Nanobody substitutions against a bacterial plasmid pRiA4b Orf3-like domain-containing protein

The nanobody covers a largely acidic surface of this Orf3-like protein, where carboxylate-rich loops meet helices bearing aromatic and aliphatic side chains. All structures and binding changes here are computed predictions, not experimental observations.

Target sequence: MKSYIIRIELEHSDPLVWRKVVMPAGATFNMLHDIVQQVSNFQSGYPSEGYHLFEFDLTEDGIRVTNDEEAYQEHQHFKKNKKMFAERLKNMEPKHKKYEEAYQERLSLVVRKPSSIKMDEFLEKHRELVYNYDFGDGWQFRIKLETIVDDYYFGFPTLLDGAETAPPEDVGGIPGFYEFLRIYRDKKHAEHKEIKDWADSQYFIEYDPDATNSQLKSRMYKKTEWDKIHHENYKVIEDKYRKN

Starting nanobody: QVQLQESGGGLVQAGGSLRLSCAASGSTSRINYMGWYRQAPGKEREFVAGIASFGSTNYADSVKGRFTISRDNAKNTVYLQMNSLKPEDTAVYYCAVALKLLAYLRKGSPDVIDYWGQGTQVTVSS

Numbering is sequential along each chain, not by an antibody scheme. The binder's CDR3 spans the site: K100 pairs with target D134, D137 and D170, L101 lies against target V171, F180, I195 and W198, and R106 pairs with target E179. In CDR1, R30 reaches target Y51 and D170, while F54 in CDR2 rests on target E194 and W198. Substitutions are always in the binder. Each design is built on and compared with the reference, the best design so far, initially the starting nanobody.

Design 1. With F54V+Y104F, the predicted association with the target deteriorates. Valine still touches target E194 and W198, while F104 gives up the hydrogen bond to target E191 and adds contact with I195. Binder S56 gains a hydrogen bond to target E194, but R30 loses its salt bridge, and L102 and L105 lose packing. Neither substitution can be singled out, and both are dropped.

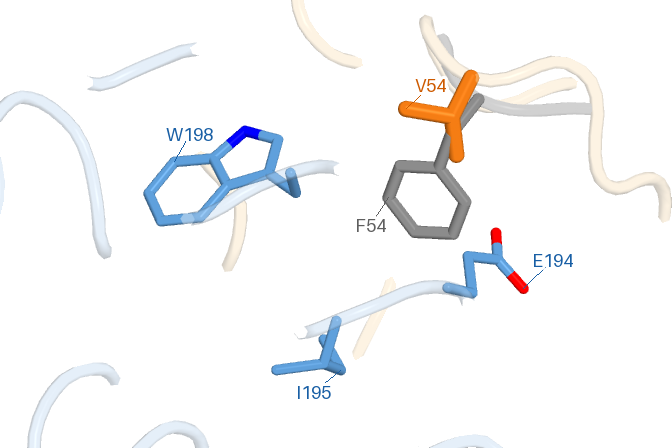
F54V near target E194, I195 and W198, with the old side chain gray, the new one orange and target residues blue. These views use one predicted model apiece and draw its polar contacts as dashes; the text goes by what most predictions agree on, which may be fewer bonds.

Design 2. The R30L+Y104F mutant is predicted to be affinity-reducing. Leucine keeps contact with target Y51 but cannot reproduce arginine's hydrogen bond to it or the salt bridge to D170. F104 again trades a hydrogen bond for contact with target I195. Position 30 may need a hydrogen-bond donor, though the pairing leaves this uncertain. The reference stays.

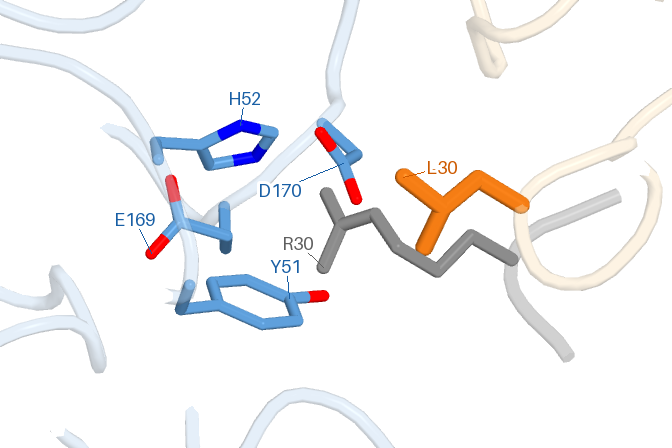
R30L near target Y51, H52 and D170.

Design 3. Should the binder carry N32Q+F54R, its affinity is expected to rise. Q32 preserves the hydrogen bond to target W198. R54 retains phenylalanine's contacts, extends to target D197 and adds a backbone hydrogen bond to E194. Binder A52, G55 and S56 also gain contacts with E194, although R30 loses its salt bridge. A closer fit of CDR2 against this helix may explain the gain. This becomes the reference.

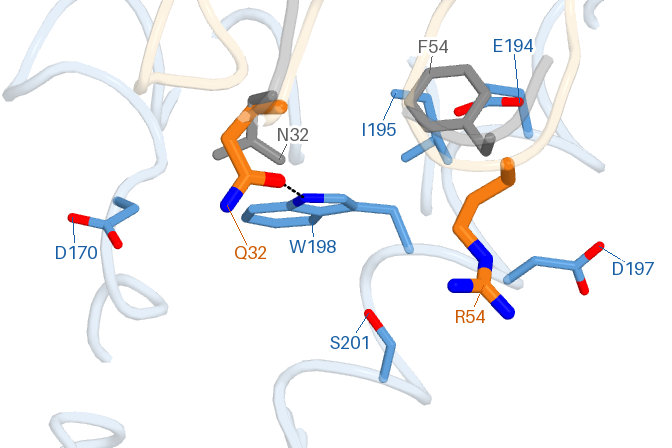
N32Q+F54R near target D170, E194, D197 and W198.

Design 4. With S56Y+K100N, modelled association deteriorates sharply, and no reliable binding arrangement emerges. In the reference, S56 hydrogen-bonds to target E194, and K100 sits among target D134, D137 and D170. Shorter, neutral asparagine cannot balance that charge, and tyrosine may crowd CDR2. Both are discarded.

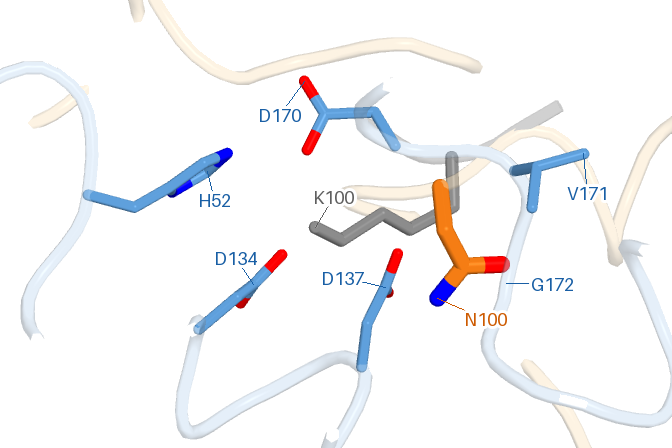
K100N near target D134, D137 and D170.

Design 5. The R30E+Y104K mutant is classed as strongly affinity-reducing in the prediction, with its placement unresolved. Reference R30 hydrogen-bonds to target H52 and the Y51 backbone, and Y104 lies against target E191, E194 and I195. Glutamate near target D170 would plausibly be repelled, while lysine removes the ring beside I195. The reference stands.

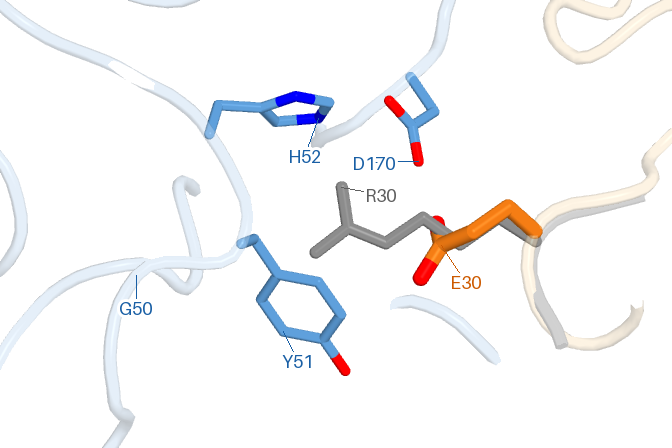
R30E overlaid on the reference pose, near target Y51, H52 and D170.

Design 6. Should the binder carry G55R+L102S+Y104R, its affinity is expected to fall steeply, and no dependable complex is obtained. The substitutions remove a glycine whose backbone bonds to target E194, a leucine covering target G172 and G176, and the ring beside target I195. Added positive charge apparently cannot make up for altered shape and lost nonpolar surface. None is kept.

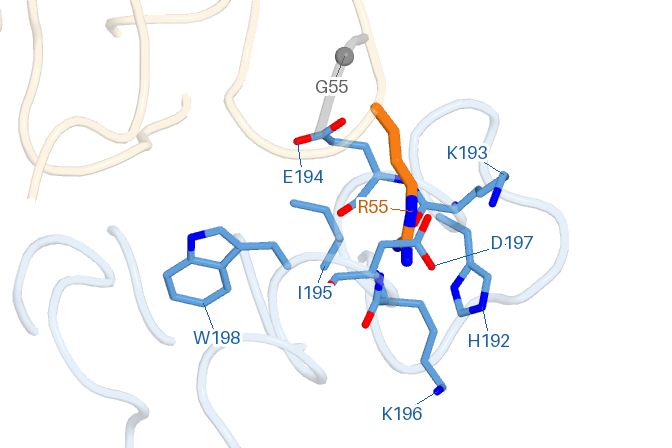
G55R overlaid on the reference pose, near target E194, D197 and W198.

Design 7. With S56T+K100M+L105P, predicted association deteriorates greatly, leaving the binder's position uncertain. Methionine approximates lysine's length but offers the target aspartates no charge. Proline may distort CDR3 where L105 contacts target G176, E179 and F180, and threonine adds a branch beside target E194. Loss of the lysine is shared with design 4, though isolated in neither. The reference is unchanged.

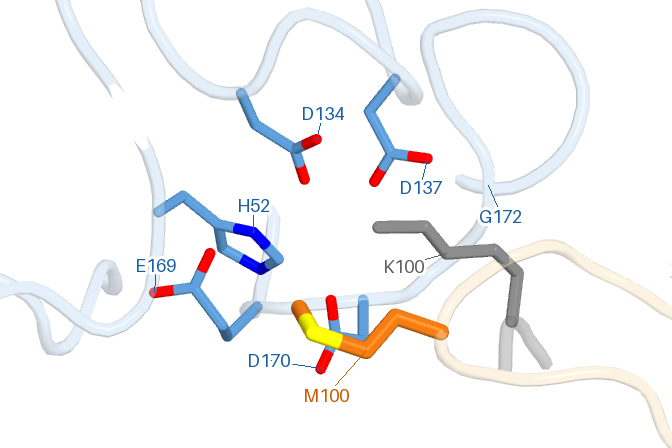
K100M overlaid on the reference pose, near target D134, D137 and D170.

Design 8. The Y104F+V112D mutant is predicted to be affinity-enhancing. F104 keeps its packing against target E191, E194 and I195 without the hydrogen bond, so the hydroxyl appears dispensable here. Position 112 makes no persistent target contact before or after, and binder R106 loses its salt bridge to target E179. The contacts do not explain the gain. Both substitutions enter the reference.

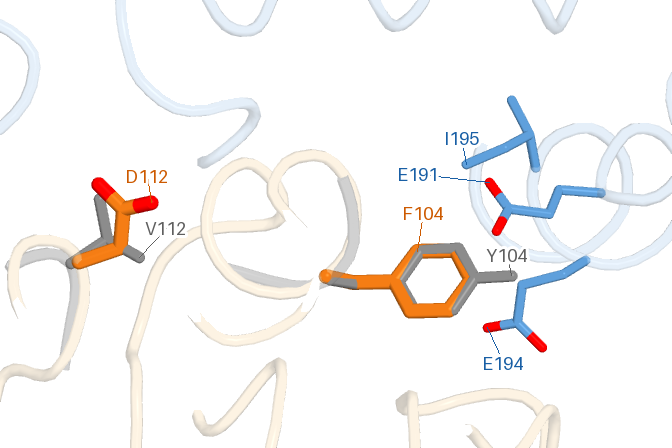
Y104F+V112D, with target E191, E194 and I195.

Design 9. Should the binder carry R54T+S56G, its affinity is expected to fall. T54 touches only target W198, giving up arginine's contacts with E194 and D197. G56 retains just a backbone hydrogen bond to E194, and binder A52 and G55 lose their contacts with that residue. CDR2 seems to loosen without compensation, and the reference stays.

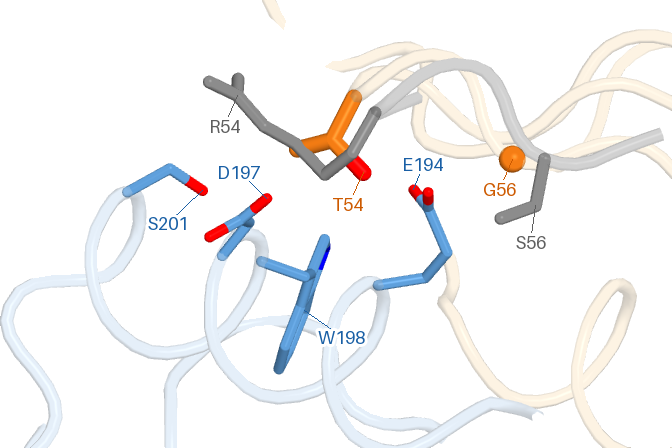
R54T+S56G near target E194, D197 and W198.

Design 10. With A52I+R54T+S56G, predicted association improves. Where A52 touched target E194, I52 packs against W198. T54 contacts target D197 and W198, while G56 only grazes E194, and binder G55 and F104 lose their contacts with it. Binder Q32 gains a hydrogen bond to target D170 and L105 reaches I195, though L101 leaves F180.

Only A52I separates this from design 9, so isoleucine accounts for the difference in this background. Its larger nonpolar surface against the tryptophan plausibly outweighs the lost E194 bonds. All three substitutions are carried forward.

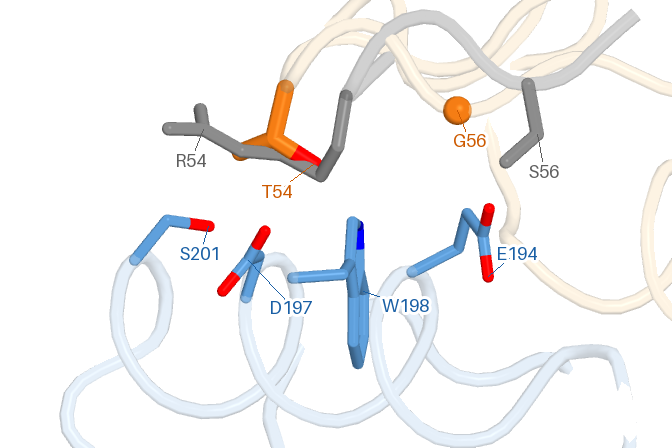
R54T+S56G near target E194, D197, W198 and S201.

Design 11. The I52A+T54S mutant is computed to be affinity-reducing. Alanine has no lasting target contact. S54 leaves target D197 but stays on W198, bonding to its backbone. Binder S53 and N58 gain hydrogen bonds to target W198 and E191, respectively, yet Q32, L101 and L102 all lose packing. The new polar contacts seem a poor exchange, and the reference is retained.

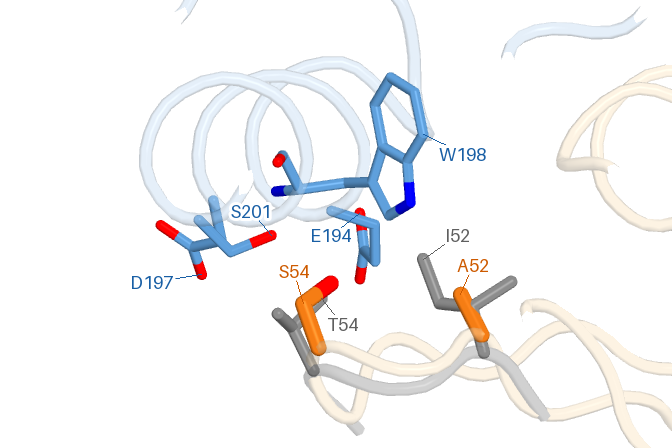
I52A+T54S near target E194, D197 and W198.

Design 12. Should the binder carry Q32R+L101Q+K107I, its affinity is expected to drop sharply, with no trustworthy placement on the target. Reference Q32 bridges target D170 and W198, where arginine may be too long. L101Q puts a polar amide against target V171, I195 and W198, probably a costly burial. K107 has no regular target contact to lose. All are dropped.

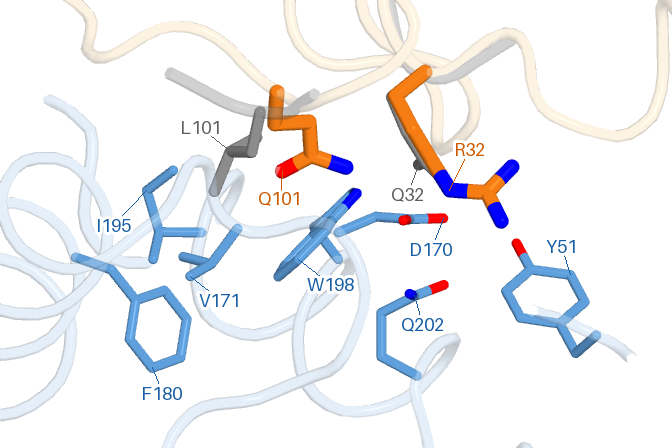
Q32R+L101Q overlaid on the reference pose, near target D170, V171, I195 and W198.

Design 13. With S53D+L99I, modelled association deteriorates. Before and after, position 53 only brushes target W198, and position 99 is similarly marginal at target D170. However, binder Q32 loses its hydrogen bond to D170. An indirect loop shift or added negative charge near an acidic surface could be responsible. The reference stays.

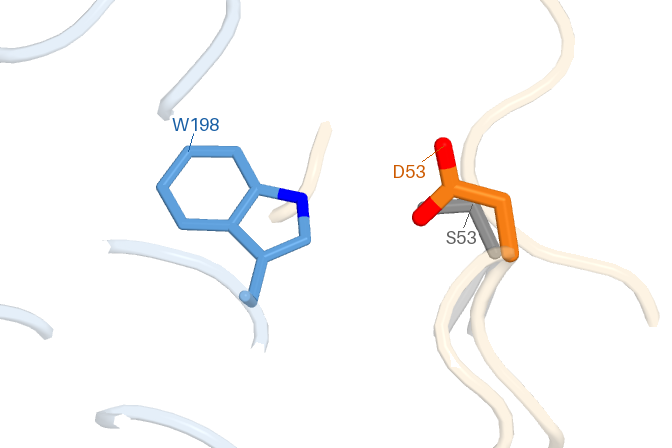
S53D beside target W198.

Design 14. The T54Y+L101F+F104M mutant is predicted to be strongly affinity-reducing, and its binding arrangement is unresolved. Phenylalanine may overfill the space L101 occupies among target V171, I195 and W198. Tyrosine adds bulk beside target D197 and W198, and methionine replaces the ring against target E191 and I195. Their effects cannot be separated, and none is adopted.

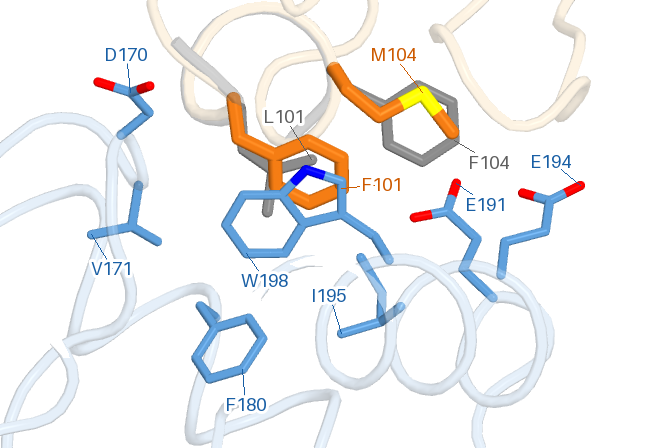
L101F+F104M near target V171, E191, I195 and W198.

Design 15. Should the binder carry I52A+T54F, its affinity is expected to fall. A52 again loses hold of the target, while F54 contacts target E194 and W198 rather than D197 and W198. Binder L101 and L102 gain contacts with target F180 and P175, respectively, but the Q32 bond to D170 and the L105 contact with I195 disappear. As with serine, phenylalanine at 54 apparently cannot offset losing I52. The reference stands.

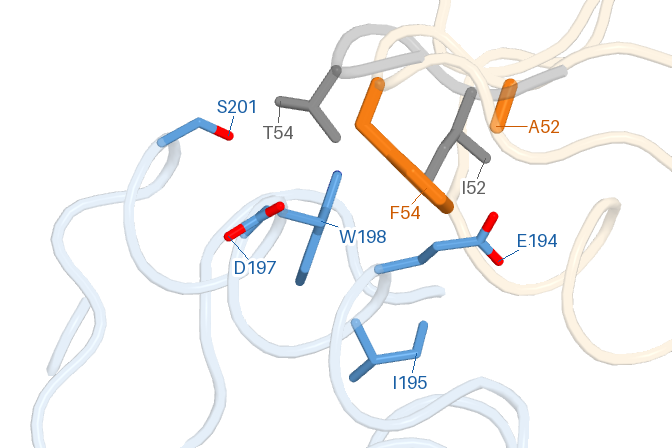
I52A+T54F near target E194, D197 and W198.

The best overall is design 10, carrying N32Q+A52I+F54T+S56G+Y104F+V112D. It has a confidently modelled interface and is predicted to bind far better than the starting nanobody.

Final nanobody: QVQLQESGGGLVQAGGSLRLSCAASGSTSRIQYMGWYRQAPGKEREFVAGIISTGGTNYADSVKGRFTISRDNAKNTVYLQMNSLKPEDTAVYYCAVALKLLAFLRKGSPDDIDYWGQGTQVTVSS

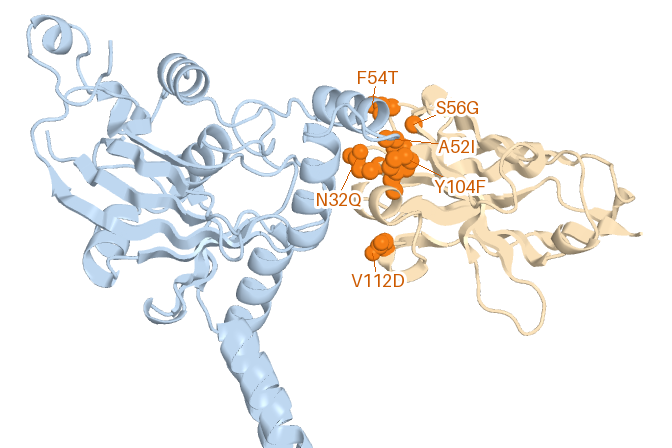
The final complex, with the target pale blue, the binder pale orange and side chains that differ from the start as orange spheres.

The predictions favor a binder that combines well-placed positive charge with fitted nonpolar packing. In CDR3, that means lysine at 100 for target D134, D137 and D170, and leucines at 101, 102 and 105 along the surface from V171 to W198, with backbone bonds to D170 and V171. An aromatic ring at 104 suits target I195 and needs no hydroxyl. In CDR1, arginine at 30 serves target Y51, and glutamine at 32 links D170 and W198. The clearest single preference is CDR2 isoleucine at 52 against target W198, alongside T54 and G56.

The predictions disfavor neutralizing K100, replacing R30, putting charge at 104, making L101 polar or bulkier, and shrinking I52, although each was tested only with other substitutions. Extra hydrogen bonds or positive charges do not appear to compensate when packing is lost.